A phenylalanine sits on a helix of glutaredoxin 2 from Exiguobacterium, its ring surrounded by acidic side chains and joined by a second phenylalanine one turn along. The binder facing this patch is an antibody Fv, with heavy (HC) and light (LC) chains numbered sequentially rather than by an antibody scheme. All structures and binding outcomes here are computed, and none has been tested by experiment.

Target sequence: MMPSKEHTTLTLYSRPGCTLCEEAAFLLDFVLDEFPDWTFEEVNIEEDAALSLRFLYEIPVVMHQSEIWSYGKFETETIRNRLLEKS

Starting Fv: VH: EVQLVESGAEVKKPGSSVKVSCMASGGRIDGHILSWVRQAPGQGLEWMGGITPSDGTTNYAQKFQGRVTITADASTSTVYMELSSLRSEDTAVYYCARAFKKRLFSKGPHPLSVWGQGTTVTVSS VL: QSALTQPASLSGSPGQSITISCSGSSSDIGDDNSVSWYQQHPGKAPKLIIYDDSNRLSGVSDRLSGSKSGTTASLTISGLQAEDEADYYCSSNADNDKYVFGGGTKLTVL

In the starting model, HC CDR-H3 lies across target F26, D29, F30 and D33 and reaches toward the strand residues F40 and E42. LC Y51 and L57 also meet the two helix rings. Each mutant is compared with the parent, meaning the best design so far.

We begin with LC A94G, which removes a methyl group from a CDR-L3 residue that has no steady contact with the target. Predicted binding is essentially unchanged, and the parent stays. The glycine makes no contact either, so the target probably has little opportunity to sense the difference.

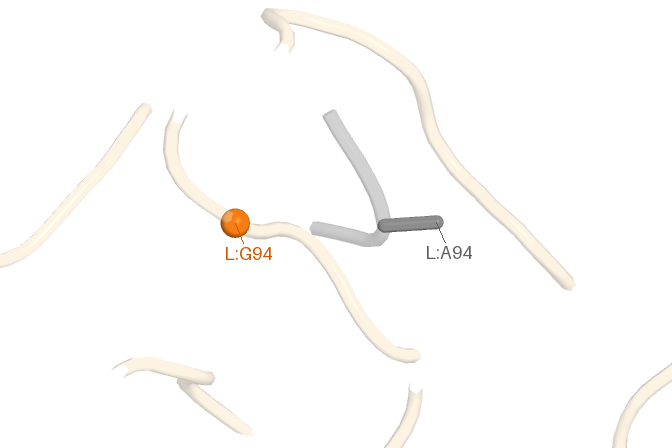
LC A94G, with no target residue near enough to draw; in the close-ups, old side chains are gray, new ones orange and target residues blue. Dashes in these pictures mark polar contacts in a single prediction; some don't hold up in repeat predictions, and the text doesn't count them.

HC G26R+R98V changes a CDR-H1 glycine that grazes target D33 and a CDR-H3 arginine that forms a salt bridge with it. Predicted binding is weaker, and the pair is dropped. The mutant cannot be placed reliably on the target, so its contacts are unknown. Valine cannot replace the arginine's charge, which is a plausible cause, but losing the glycine could also strain CDR-H1.

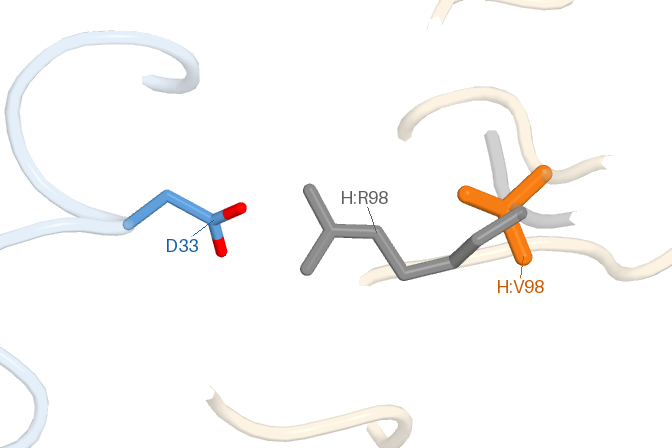
HC R98V, shown with target D33.

In HC F100G+LC L57F, one chain loses a ring and the other gains one. HC F100 rests against target F26, D29, F30 and D33, while LC L57, in CDR-L2, touches F30. Computed binding stays about level, so the parent is retained.

HC G100 only brushes target D29, but LC F57 reaches both F26 and F30. HC H32 and the backbone of HC K101 gain hydrogen bonds to D29, while HC R103 loses its salt bridge there and its contacts with F40 and E42. The gains may offset the losses, so this does not show that the HC ring can be removed alone at no cost.

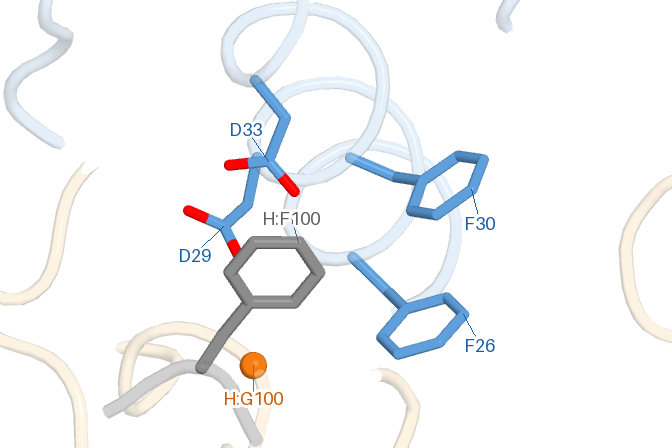
HC F100G, shown with target F26, D29, F30 and D33.

HC R98I+F100W replaces the arginine paired with target D33 and enlarges the ring lying over F26, D29, F30 and D33. This combination is predicted to weaken binding greatly and is discarded. No dependable binding geometry emerges. Isoleucine offers the aspartate no positive charge, and tryptophan may crowd the helix, but the two effects cannot be separated.

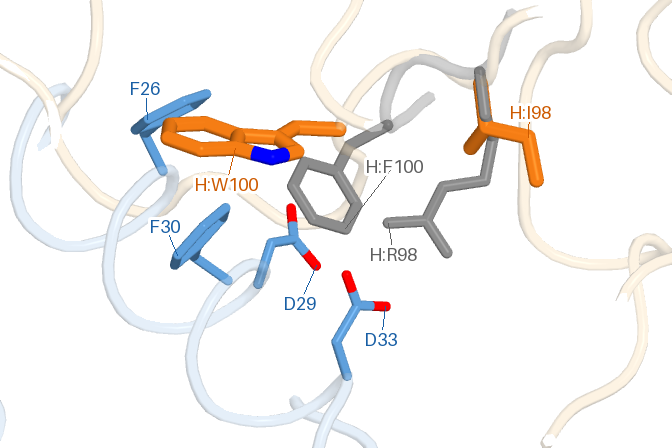
HC R98I+F100W laid onto the parent's pose, with target F26, D29, F30 and D33.

LC Y51N puts a small amide in place of a framework tyrosine that leans on target F26. The substitution is computed to be neutral and is not adopted. Asparagine still touches F26, which suggests that this parent does not need an aromatic ring to maintain the contact.

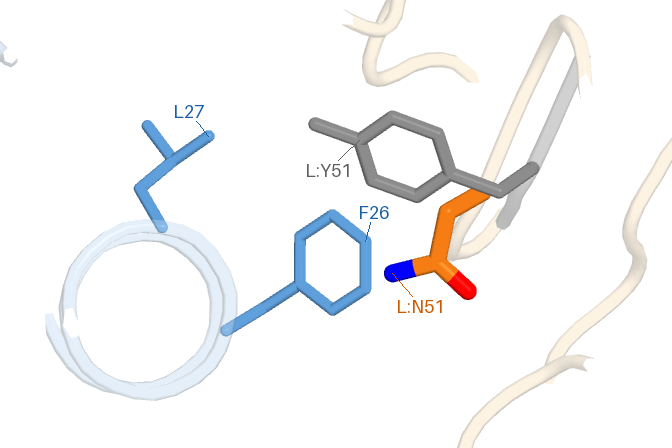
LC Y51N, shown with target F26 and L27.

HC R98A+F100P shortens both the salt-bridge partner of target D33 and the side chain covering F26, D29, F30 and D33. Predicted binding is much weaker, and the parent stands. Again the placement is too uncertain to interpret. Proline may distort CDR-H3, but every mutant lacking HC R98 has lost its defined pose, whatever the accompanying substitution. That pattern implicates the arginine without isolating it.

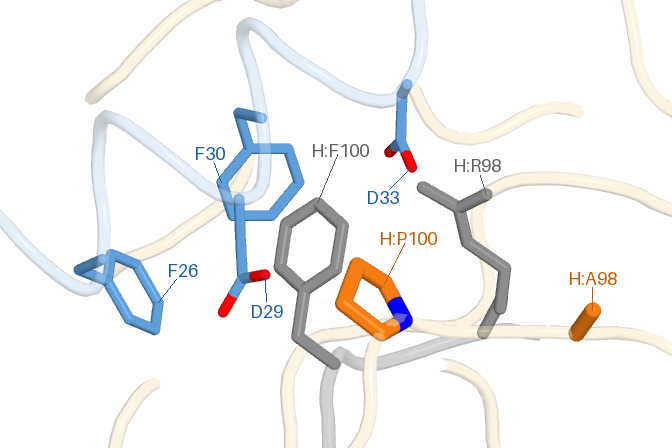
HC R98A+F100P, shown with target F26, D29, F30 and D33.

HC H110D introduces a negative charge where a CDR-H3 histidine contacts target F26. There is little change in predicted binding, and the histidine stays. The aspartate makes no steady contact, and the Fv shifts: HC F100 leaves target D29, F30 and D33, while HC H32 and K101 gain hydrogen bonds to D29. The interface seems to trade one set of interactions for another.

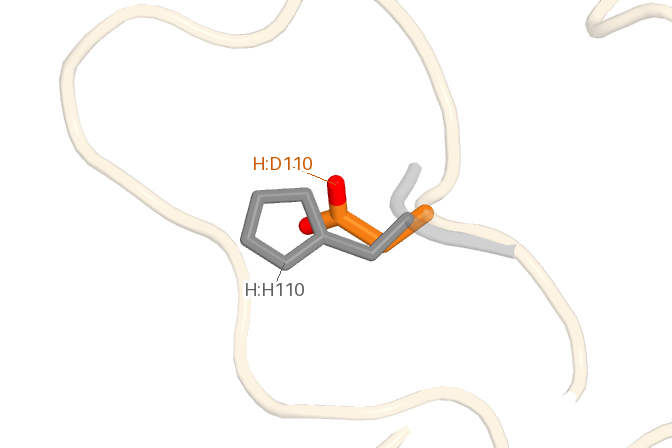
HC H110D with the parent laid onto the mutant's pose, and no target residue near enough to draw.

HC H110N+S113T alters the same histidine beside target F26, along with a CDR-H3 serine that touches F30. Predicted binding is stronger, and this mutant becomes the parent. HC N110 only skims F26, while HC T113 now sits against that ring. Threonine's extra methyl group may supply useful nonpolar contact, and asparagine adds no negative charge near the acidic helix. Neither substitution is tested alone, so the credit belongs to the pair.

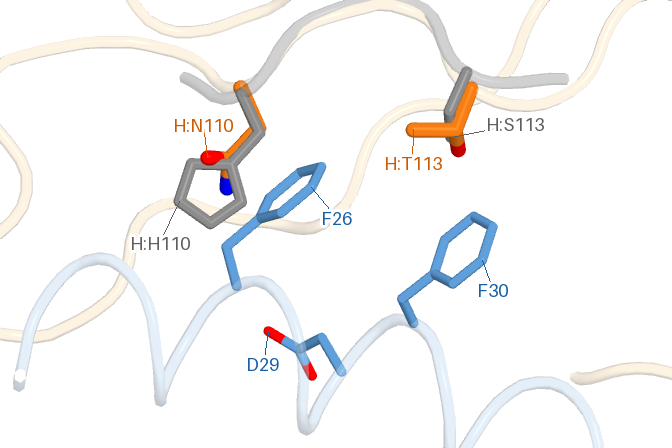
HC H110N+S113T, shown with target F26, D29 and F30.

From this parent comes HC F100R+LC Y51T. The HC phenylalanine covers target F26, D29, F30 and D33, and the LC tyrosine touches F26. The pair is computed to be strongly unfavorable and is set aside.

HC R100 forms a salt bridge with target D29 and contacts L32 and F40, while LC T51 still meets F26. The pose shifts, bringing HC V2 to target P36 and HC R28 to K5, and separating HC R103 from E42. Removing both rings may cost more than the new charge pair returns. A salt bridge alone is no assurance of a better design.

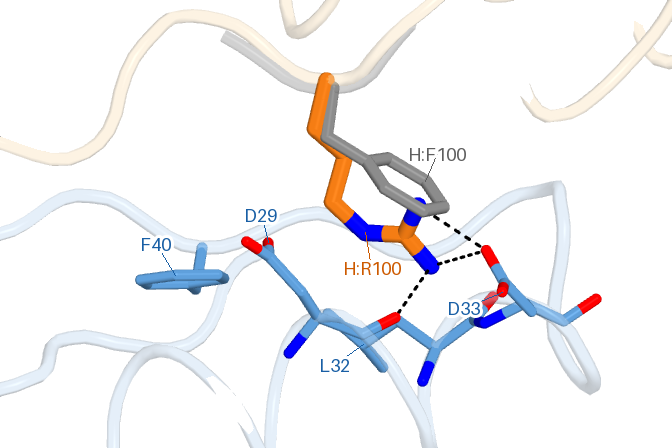
HC F100R with the parent laid onto the mutant's pose, alongside target D29, L32, D33 and F40.

HC F105M+P111V changes two more CDR-H3 residues. The phenylalanine lies against target S14, R15, P16 and N44, and the proline against F26. Predicted binding holds about steady, so neither substitution is kept. HC M105 retains just a light touch on P16, and HC V111 preserves the F26 contact. In a shifted pose, HC R98 gains a salt bridge to D29 and HC R28 a hydrogen bond to the L32 backbone, which may compensate for the lost ring.

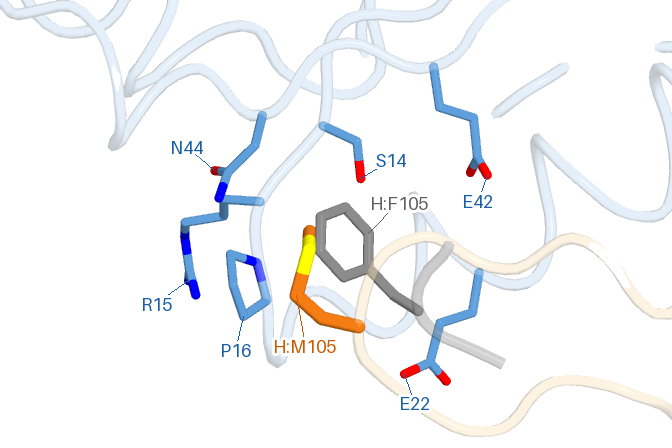
HC F105M, shown with target S14, R15, P16, E22, E42 and N44.

In HC R103N+LC L57Y, the CDR-H3 arginine being replaced bridges to target D29 and stretches along A25, F40 and E42, while the LC leucine touches F30. These substitutions are predicted to weaken binding and are not carried forward. HC N103 loses steady contact altogether, whereas LC Y57 remains on F30. HC R98 picks up D29 and HC F100 reaches F40, apparently without making up the deficit. Loss of the long, positive side chain is the likelier explanation, though the tyrosine may contribute.

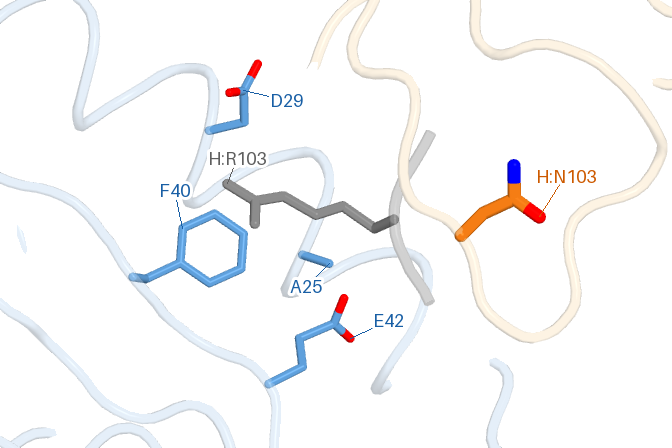
HC R103N, shown with target A25, D29, F40 and E42.

HC F105H exchanges the ring touching target S14, R15, P16 and N44 for a smaller, polar one. The substitution is computed to be favorable, making this the new parent. Histidine gives up those contacts and only grazes target E22. The pose shifts so that HC R98 bridges to D29 and HC F100 meets A25 and F40, while HC R103 leaves A25 and HC L104 loses its backbone hydrogen bond to E42.

The benefit may come from how the whole loop settles. However, the mutant containing HC F105M also gained the bridge to target D29 without a predicted improvement, so that bridge is not a full explanation.

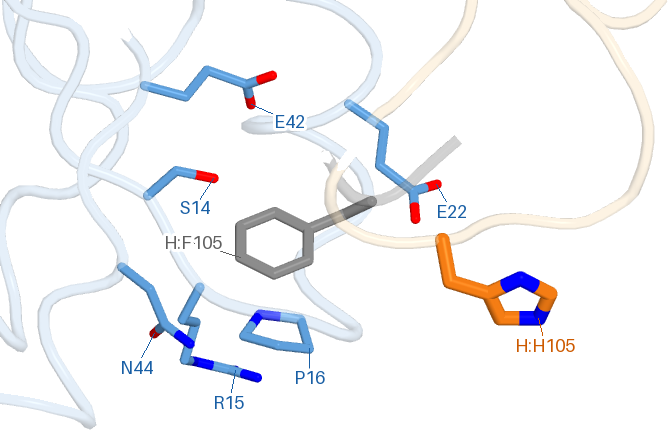
HC F105H, shown with target S14, R15, P16, E22, E42 and N44.

HC F100Y+L112M adds a hydroxyl to the ring that now contacts target A25, D29 and F40, and changes a CDR-H3 leucine with no steady target contact. Together they are predicted to strengthen binding, and both are carried forward. HC Y100 keeps the same neighbors, and HC M112 stays off the target. Elsewhere, LC S58 gains a hydrogen bond to target R80, and LC L57 loses contact with F26. A subtle adjustment of the loop is possible, but the contacts do not identify which substitution helps or why.

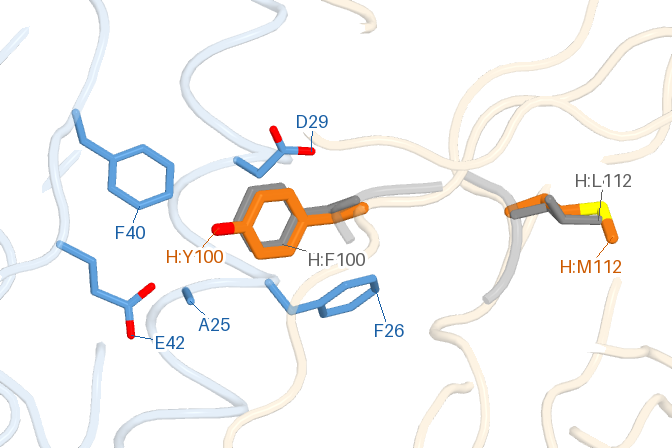
HC F100Y+L112M, shown with target A25, F26, D29, F40 and E42.

HC G108N adds a side chain at a CDR-H3 position that does not steadily touch the target. Computed binding is much the same, and the parent is unchanged. The asparagine finds no partner, although HC L104 gains contact with target E42. The loop appears to accommodate the amide without profiting from it.

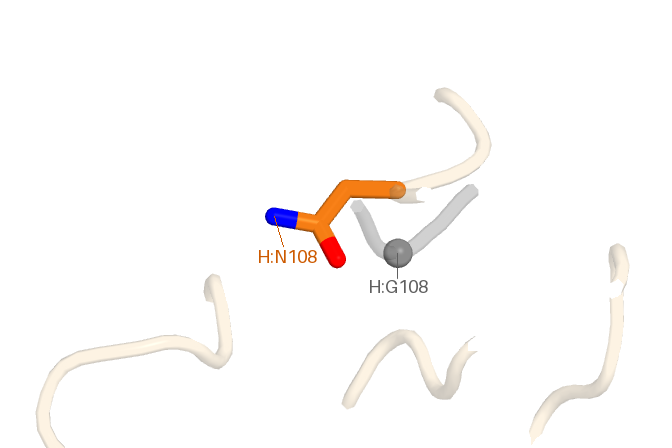
HC G108N, with no target residue near enough to draw.

HC L34I+K102F changes a CDR-H1 leucine and a CDR-H3 lysine, neither in steady contact with the target. Predicted binding is weaker, so both original residues stay. HC I34 remains out of contact, but HC F102 meets target E22, A25 and E42. HC R28 also gains a salt bridge to D29, HC L104 reaches N44, and LC L57 regains F26.

More contact need not mean a better fit. Replacing a positive charge with a nonpolar ring between glutamates may be costly, and the isoleucine could disturb packing within the Fv.

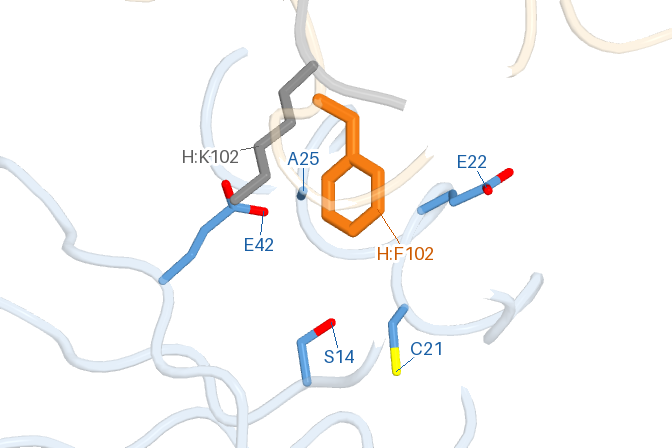
HC K102F, shown with target S14, C21, E22, A25 and E42.

LC S58A removes the hydroxyl from a CDR-L2 serine that touches target T76 and hydrogen-bonds to E77 and R80. The substitution leaves predicted binding about where it was and is not kept. Alanine retains T76 but loses the hydrogen bonds, while LC L57 regains F26. Those bonds may be worth little because water can satisfy the same groups, or the added ring contact may balance their loss.

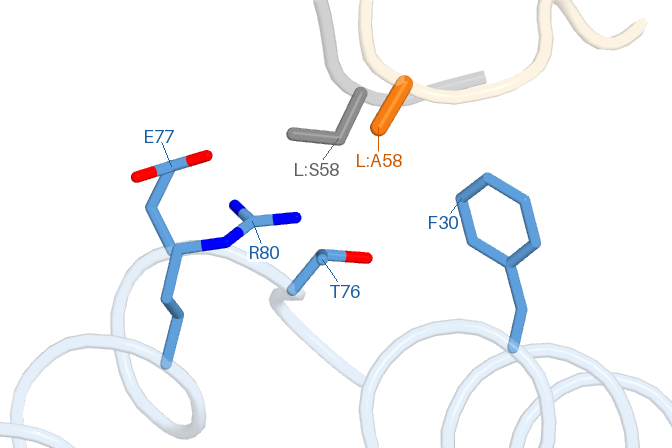
LC S58A, shown with target F30, T76, E77 and R80.

LC L57P replaces the neighboring leucine, which rests on target F30. Predicted binding is far weaker, and the mutant is rejected. Proline makes no steady target contact. LC Y51 also loses target E23, and HC S106 loses a hydrogen bond to E22 as HC H105 gains one. Leucine, phenylalanine and tyrosine all reach F30 from this position, so proline probably fails through its short reach, its constraint on the CDR-L2 backbone, or both.

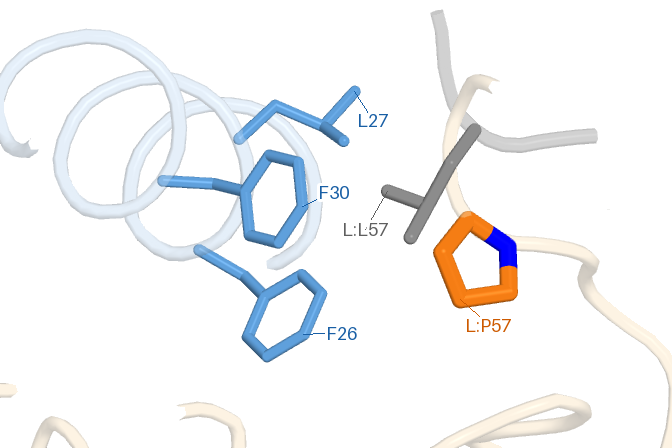
LC L57P, shown with target F26, L27 and F30.

The best design overall carries HC F100Y+F105H+H110N+L112M+S113T with the original LC. Its predicted binding is much stronger than that of the starting Fv, and its interface is modelled with confidence.

Final Fv: VH: EVQLVESGAEVKKPGSSVKVSCMASGGRIDGHILSWVRQAPGQGLEWMGGITPSDGTTNYAQKFQGRVTITADASTSTVYMELSSLRSEDTAVYYCARAYKKRLHSKGPNPMTVWGQGTTVTVSS VL: QSALTQPASLSGSPGQSITISCSGSSSDIGDDNSVSWYQQHPGKAPKLIIYDDSNRLSGVSDRLSGSKSGTTASLTISGLQAEDEADYYCSSNADNDKYVFGGGTKLTVL

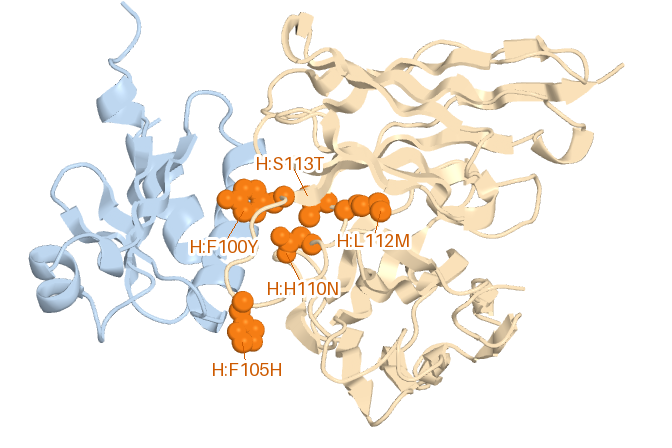
The final complex, with the target pale blue, the Fv pale orange and side chains that differ from the start shown as orange spheres.

For this target, the predictions favor covering F26 and F30 while supplying positive and hydrogen-bonding partners to the acids around them. HC N110, P111 and T113 and LC Y51 gather around target F26, with HC T113 and LC L57 covering F30. Modest side chains serve at HC 110 and 113, while LC 57 appears to need a hydrophobic side chain long enough to reach the ring. Arginine is favored at HC 98, where it pairs with target D29 and D33, supported by HC H32 at D29 and HC V2 at D33. Tyrosine suits HC 100, against target A25, D29 and F40.

At the edges, HC L104 meets target R15 and P16, and the polar residues HC S106, LC Y51 and LC N55 hydrogen-bond to E22 or E23. LC S58 bonds to target E77 and R80 but is replaceable by alanine. Histidine is preferred to phenylalanine at HC 105 despite making little direct contact.

The predictions argue against proline at LC 57 and, on the less direct evidence of paired substitutions, against removing the positive charges at HC 98, 102 and 103 or stripping the rings from HC 100 and LC 51 together. An added contact or salt bridge is worth keeping only when predicted binding improves for the interface as a whole.